# Side-chain changes in a nanobody modelled against a MoeA C-terminal domain-containing protein

Target sequence: MQGILDPRPTIIKARLSCDVKLDPRPEYHRCILTWHHQEPLPWAQSTGNQMSSRLMSMRSANGLLMLPPKTEQYVELHKGEVVDVMVIGRL

Starting nanobody sequence: QVQLVESGGGLVQPGGSLRLSCAASGFTSDLLAIAWFRQAPGKEREGVSWLILIPGRTTYVDSVKDRFTISRHNANNTVYLQMNMLKPEDTAIYYCAAARDGVRLEDESFYDYWGQGTQVTVSS

The two are predicted to dock like this:
Amino acid sequence: MQGILDPRPTIIKARLSCDVKLDPRPEYHRCILTWHHQEPLPWAQSTGNQMSSRLMSMRSANGLLMLPPKTEQYVELHKGEVVDVMVIGRL
Amino acid sequence: QVQLVESGGGLVQPGGSLRLSCAASGFTSDLLAIAWFRQAPGKEREGVSWLILIPGRTTYVDSVKDRFTISRHNANNTVYLQMNMLKPEDTAIYYCAAARDGVRLEDESFYDYWGQGTQVTVSS
Repeated sequence: MQGILDPRPTIIKARLSCDVKLDPRPEYHRCILTWHHQEPLPWAQSTGNQMSSRLMSMRSANGLLMLPPKTEQYVELHKGEVVDVMVIGRL
Repeated sequence: QVQLVESGGGLVQPGGSLRLSCAASGFTSDLLAIAWFRQAPGKEREGVSWLILIPGRTTYVDSVKDRFTISRHNANNTVYLQMNMLKPEDTAIYYCAAARDGVRLEDESFYDYWGQGTQVTVSS
């Protein structure tokens, strides 16, 4: 049967803009992907930045940050570390 | 402003099937995920099935895996839960819930919007 299939998503590598603590449960966040001059990887900034004294602005998210699970060896990720981001809007 | 309305519950015999619907209205363009939770009499509410709307990833708890299917129809803002091979232990109030900016699948605190629930009763 030809079912209802979602379009195959584009998953790219991006660098985290902030430190994040990991959870063993599956976790996703809307983010904004921004390319810096001469850098091959974009930076991903979560639109729900909980450490900011000011909520993220009205900018539209174009990515979905896919956090890896917490392990004994990796309980957090630091700014600049590479993660998977699903493209959900115009880049 | 997002409103979720469940429908499709009812009484069914063991081994039977039901399809639940979750109709979403309001400003739904920023929804990240829609999930089904259920609460059996005398029990805590638990997650059942999850749909990450883009790209359309689905996840299920083990007890319903291969029996329940969560899906979305492109033509409307409706998410379905097809429940097959129903068992008496599936008897519960089923709730539709939605998350906007982030989701930890099994964590109710991440869901910003909830429906009122629909009763599913599996009894011979």

The site centres on a target strand running from Glu27 to Arg30, with nearby loop residues Asp23, Arg25 and Pro26 and hydrophobic Leu64 and Met86. The nanobody's CDR3 pairs with this strand through backbone hydrogen bonds, with CDR1 and CDR2 alongside. Numbering is sequential along each chain, not by an antibody scheme. All structures and binding outcomes here are computed predictions, and none is an assay result.

Each mutant is built on, and compared with, the best design so far. Changes always refer to the nanobody.

## 1. p.Val103Leu

This CDR3 mutant ranks lower than the starting design. Val103 pairs its backbone with target Tyr28 and rests against that residue, whereas leucine yields no reliable pose. A compact, β-branched side chain probably suits this strand-like pairing better.

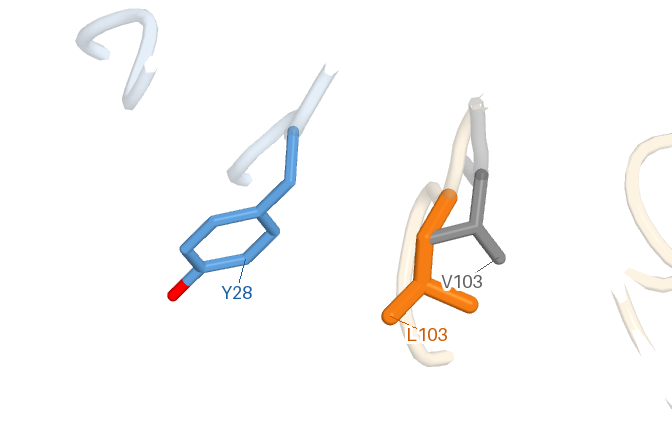
p.Val103Leu beside target Tyr28, with the old side chain gray, the new one orange and target residues blue. Each close-up shows one of several predicted models, with close polar atoms joined by dashes; the description keeps to bonds found in a majority of the models.

## 2. p.Asp30Asn, p.Pro55Arg and p.Asp101Thr

The triple mutant comes out behind in the prediction. Asp30 and Asp101 normally hydrogen-bond to target Arg30, and Pro55 lies against target Pro9 and Met86. The mutant cannot be placed with confidence. Arginine may suit that nonpolar patch poorly, but its effect is not isolated.

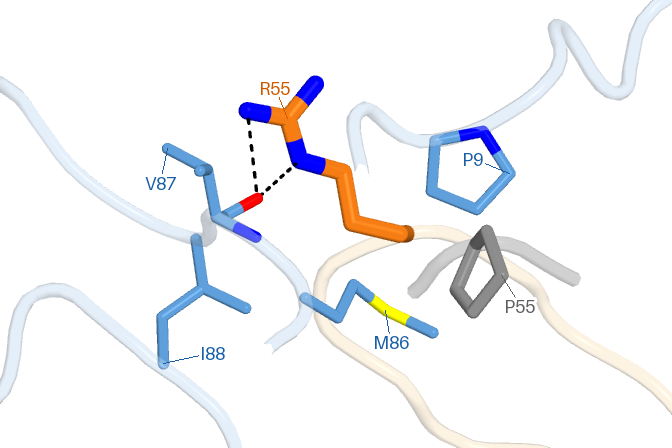
p.Pro55Arg near target Pro9, Met86, Val87 and Ile88.

## 3. p.Gly102Phe, p.Arg104Ile and p.Asp107Gln

Together these CDR3 changes rank lower, and the binding mode becomes uncertain. They add a ring where Gly102 grazes target Tyr28 and His29, and remove the charges that link Arg104 to target Asp23 and Glu27, and Asp107 to target Arg25. Crowding or lost salt bridges could be responsible.

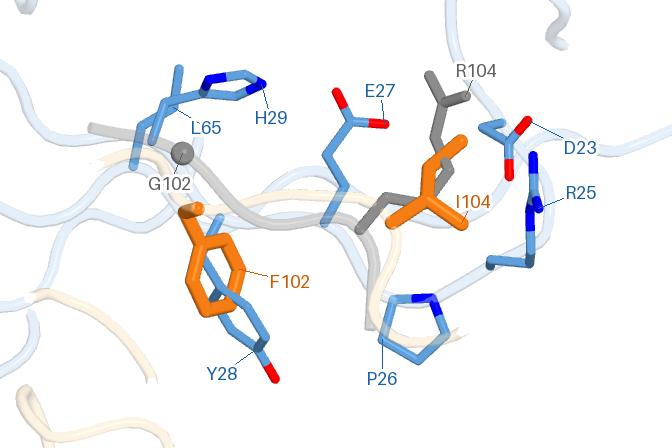
p.Arg104Ile and p.Gly102Phe overlaid on the earlier pose, near target Asp23, Glu27, Tyr28 and His29.

## 4. p.Gly102Gln

This mutant ranks far higher and becomes the best design so far. Where glycine offers almost no contact, glutamine lies against target His29 and hydrogen-bonds to target Ser46. Its flexible chain and polar tip appear to fill unused space.

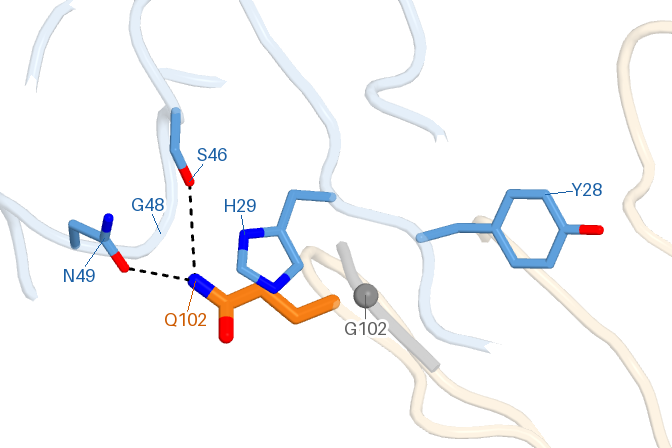
p.Gly102Gln among target Tyr28, His29 and Ser46.

## 5. p.Ile54Leu and p.Asp101Glu

The pair ranks lower. Leucine preserves the CDR2 contact with target Ile88. Glutamate keeps the backbone bond to target Arg30 and trades packing on target Gly48 for a hydrogen bond to target Thr47. These small differences do not explain the decline.

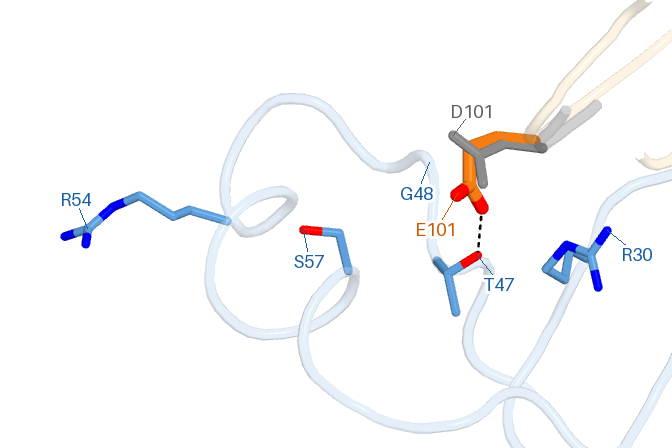
p.Asp101Glu near target Arg30, Thr47 and Gly48.

## 6. p.Ser29Leu, p.Ile52Lys and p.Leu105Phe

The prediction puts this mutant far behind, with no dependable pose. Ser29 has no lasting target contact, but Ile52 and Leu105 both press on target Tyr28, and Leu105 also bonds to the backbone of target Pro26. A charge and a rigid ring may disturb this hydrophobic cluster.

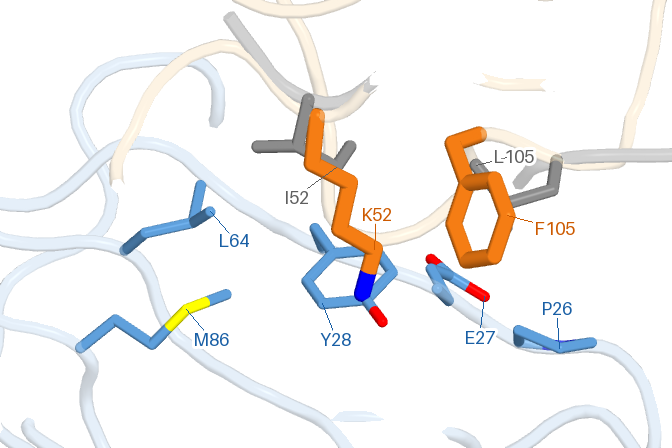
p.Ile52Lys and p.Leu105Phe overlaid on the earlier pose, around target Pro26, Tyr28 and Leu64.

## 7. p.Arg104Asn and p.Glu106Ser

This mutant ranks far lower and has no well-defined placement. Arg104 bridges target Asp23 and Glu27, while Glu106 rests against target Arg25. Short, neutral replacements probably lack the reach and charge this surface calls for.

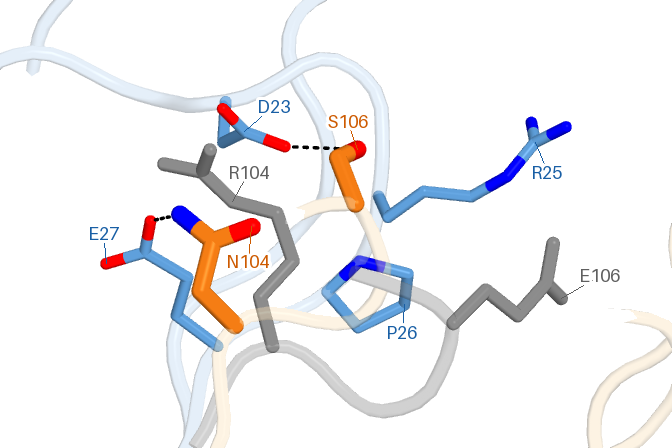
p.Arg104Asn and p.Glu106Ser near target Asp23, Arg25 and Glu27.

## 8. p.Ile54Leu, p.Gln102Gly and p.Leu105Met

The combination comes out ahead in the prediction and is carried forward. The pose shifts. Leu54 touches target Met86 as well as Ile88, Met105 leaves target Pro26 and Tyr28 for Arg25, and the restored Gly102 gives up the glutamine's contacts.

Elsewhere, nanobody Trp50 meets target Arg25, Glu106 forms a salt bridge with it, and Arg104 no longer sits close to its like charge. Nanobody Arg57 gains a hydrogen bond to target Tyr28, while Leu31 and Pro55 lose target Arg30 and Pro9, respectively. A better setting for Arg25 may outweigh the losses, although no single change can be credited.

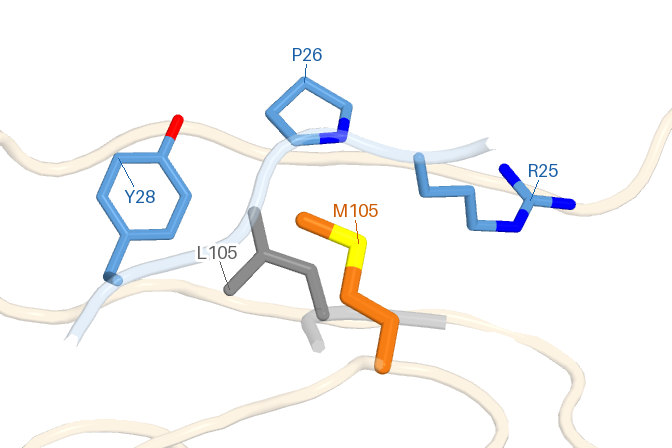
p.Leu105Met near target Arg25, Pro26 and Tyr28.

## 9. p.Leu54Ile, p.Arg57Lys and p.Asp101Ile

These changes rank far lower, leaving the pose unresolved. They alter the residues that contact target Met86 and Ile88, Tyr28, and Arg30, respectively. Lysine may not reproduce arginine's hydrogen bond, and isoleucine removes an acid near target Arg30, but the effects cannot be separated.

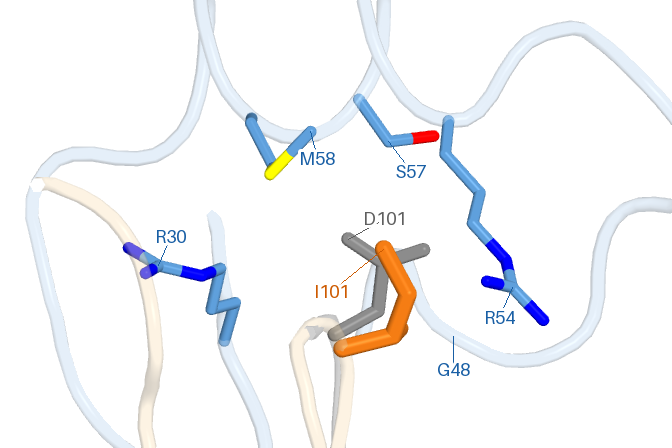
p.Asp101Ile near target Arg30, Gly48 and Arg54.

## 10. p.Val103Asp and p.Phe110Glu

The double mutant comes out far behind in the prediction. Val103 and Phe110 cover target Tyr28 and His29, and with acids in their place no credible complex emerges. Burying charges against these rings is likely to be costly.

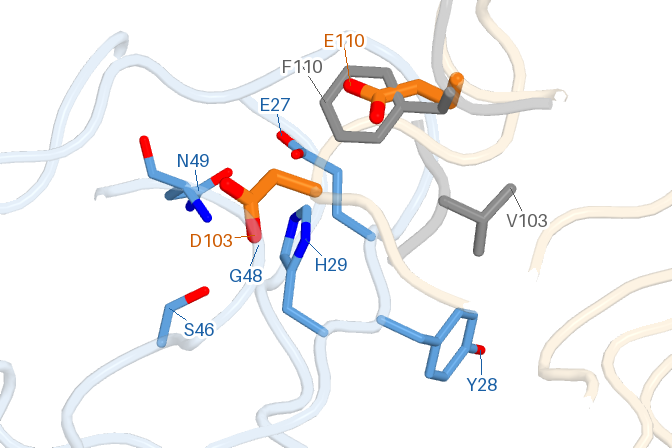
p.Val103Asp and p.Phe110Glu overlaid on the earlier pose, beside target Glu27, Tyr28 and His29.

## 11. p.Leu32Phe and p.Asp101Thr

This pair ranks far lower, and its placement is uncertain. Leu32 of CDR1 fits against target Tyr28 and Leu64, where phenylalanine may be too bulky. Threonine could equally unsettle the backbone pairing between position 101 and target Arg30.

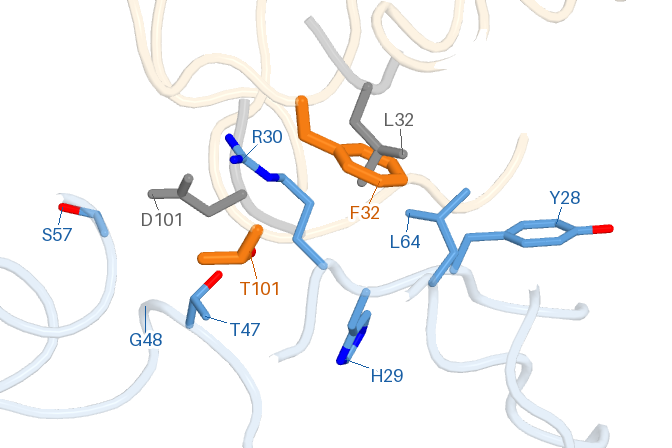
p.Asp101Thr and p.Leu32Phe near target Tyr28, Arg30 and Leu64.

## 12. p.Ile52Met

The single change ranks far lower. Methionine retains target Tyr28 and adds Leu64, and nanobody Asp101 gains target Gly48, but nanobody Trp50 loses target Arg25. Branched isoleucine may hold CDR2 in a better position, so extra contacts need not mean a better fit.

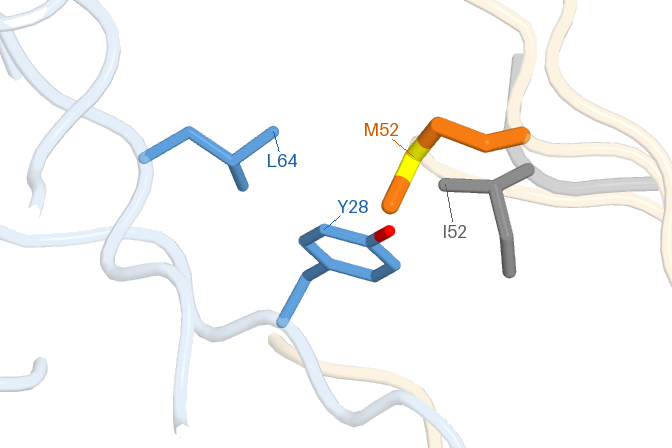
p.Ile52Met beside target Tyr28 and Leu64.

## 13. p.Pro55Leu, p.Val103Tyr and p.Phe110Gln

In the prediction this mutant falls far behind and finds no convincing pose. The original residues pack against target Met86, Tyr28 and His29, respectively. Tyrosine may crowd the strand pairing, and glutamine gives up an aromatic contact, though neither is tested alone.

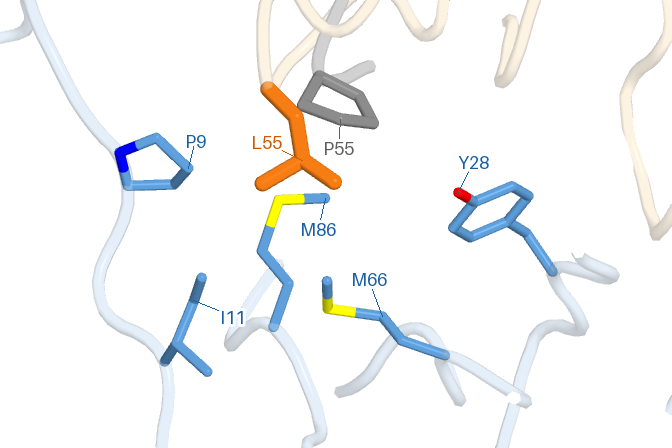
p.Pro55Leu near target Pro9, Tyr28 and Met86.

## 14. p.Asp30Lys

The mutant ranks about level, and Asp30 is retained. Both residues make a backbone hydrogen bond to target Arg30, which plausibly explains why reversing the charge matters so little.

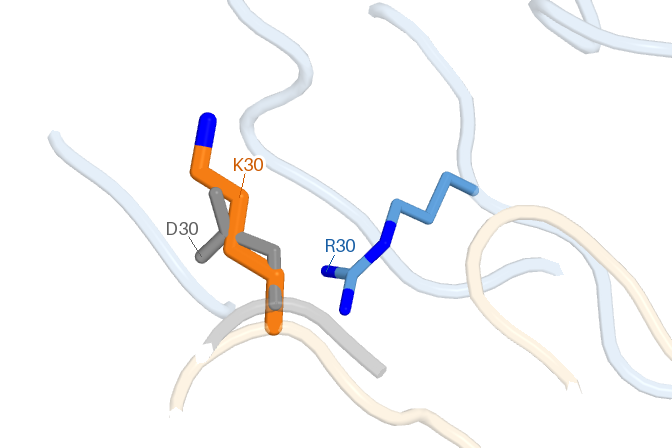
p.Asp30Lys beside target Arg30.

## 15. p.Thr59Arg

This CDR2 change ranks far lower. Threonine only brushes target Arg25, whereas arginine reaches target Pro26 and the pose moves. Nanobody Trp50 and Met105 lose target Arg25, Arg104 again approaches that like charge, and Leu54 loses target Met86. Contacts gained with target Pro9 and Gly48 apparently do not compensate. Added bulk and positive charge near Arg25 may drive the shift.

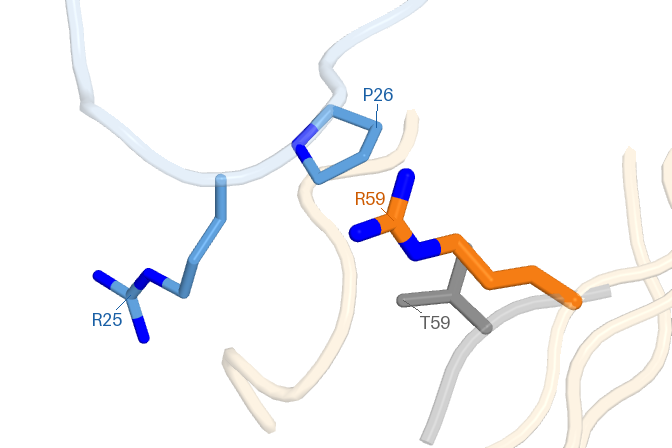
p.Thr59Arg near target Arg25 and Pro26.

## 16. p.Pro55Val and p.Arg100Gln

The pair ranks higher and becomes the best design so far. Valine packs against target Tyr28 where proline touched Met86, and nanobody Leu54 moves from target Met86 to Leu64. Glutamine keeps the backbone bond to target Arg30 while removing a positive charge near it. Either better packing or reduced repulsion could account for the gain.

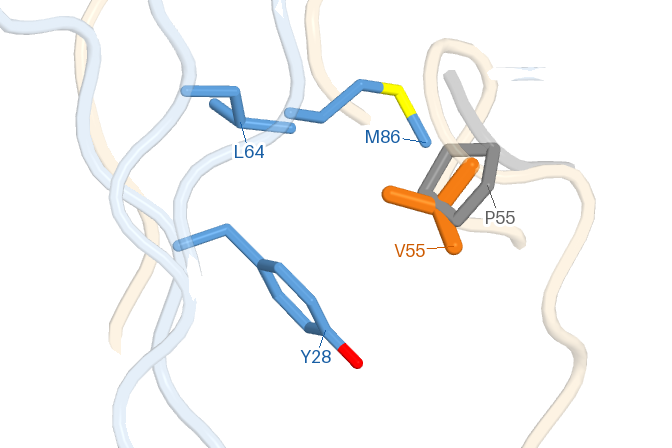
p.Pro55Val among target Tyr28, Leu64 and Met86.

## 17. p.Asp101Thr and p.Arg104Glu

This mutant comes out far behind in the prediction, without a trustworthy pose. Glutamate puts a negative charge where Arg104 pairs with target Asp23 and Glu27, so repulsion is likely. Threonine at the position bonded to target Arg30 may also contribute.

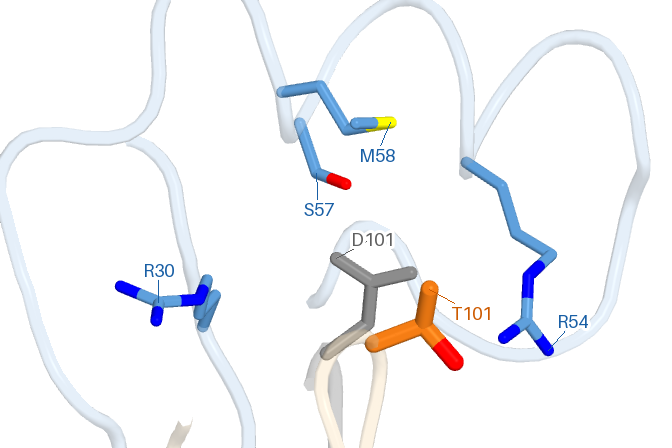
p.Asp101Thr overlaid on the earlier pose, near target Arg30, Arg54 and Ser57.

## What the target favors

Mutant 16 is the best design overall and ranks far higher than the start. It carries p.Ile54Leu, p.Pro55Val, p.Arg100Gln and p.Leu105Met, and its interface is predicted with confidence.

Final nanobody sequence: QVQLVESGGGLVQPGGSLRLSCAASGFTSDLLAIAWFRQAPGKEREGVSWLILLVGRTTYVDSVKDRFTISRHNANNTVYLQMNMLKPEDTAIYYCAAAQDGVRMEDESFYDYWGQGTQVTVSS

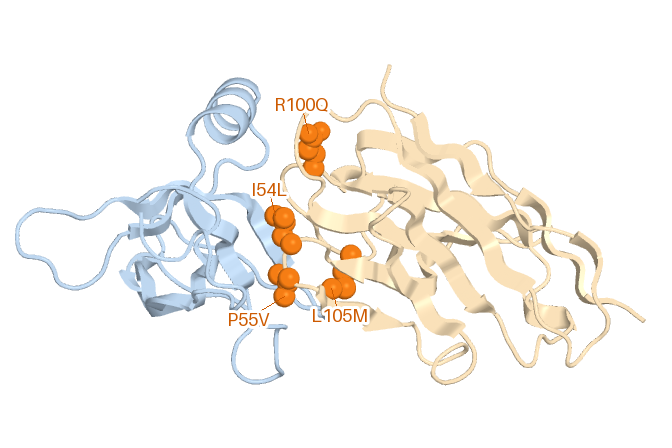
The final complex, with the target pale blue, the nanobody pale orange and side chains that differ from the start as orange spheres.

The predictions favor CDR3 backbone pairing through Asp101 and Val103 with target Arg30 and Tyr28. Around target Tyr28 and Leu64 they favor aliphatic side chains of modest size at nanobody positions 32, 52, 54, 55 and 103, with Arg57 supplying a hydrogen bond. Nanobody Phe110 covers target His29, Arg104 meets the target's Asp23 and Glu27, and Trp50, Met105 and Glu106 surround target Arg25. Nanobody position 30 accepts either charge, and glutamine at 102 helps in the earlier pose but is absent from the final design.

The predictions disfavor leucine at 103, methionine at 52 and arginine at 59, each tested alone. Every mutant that replaces Asp101, Arg104 or Phe110 also ranks lower, though always alongside other changes, so the case for keeping those residues is less direct.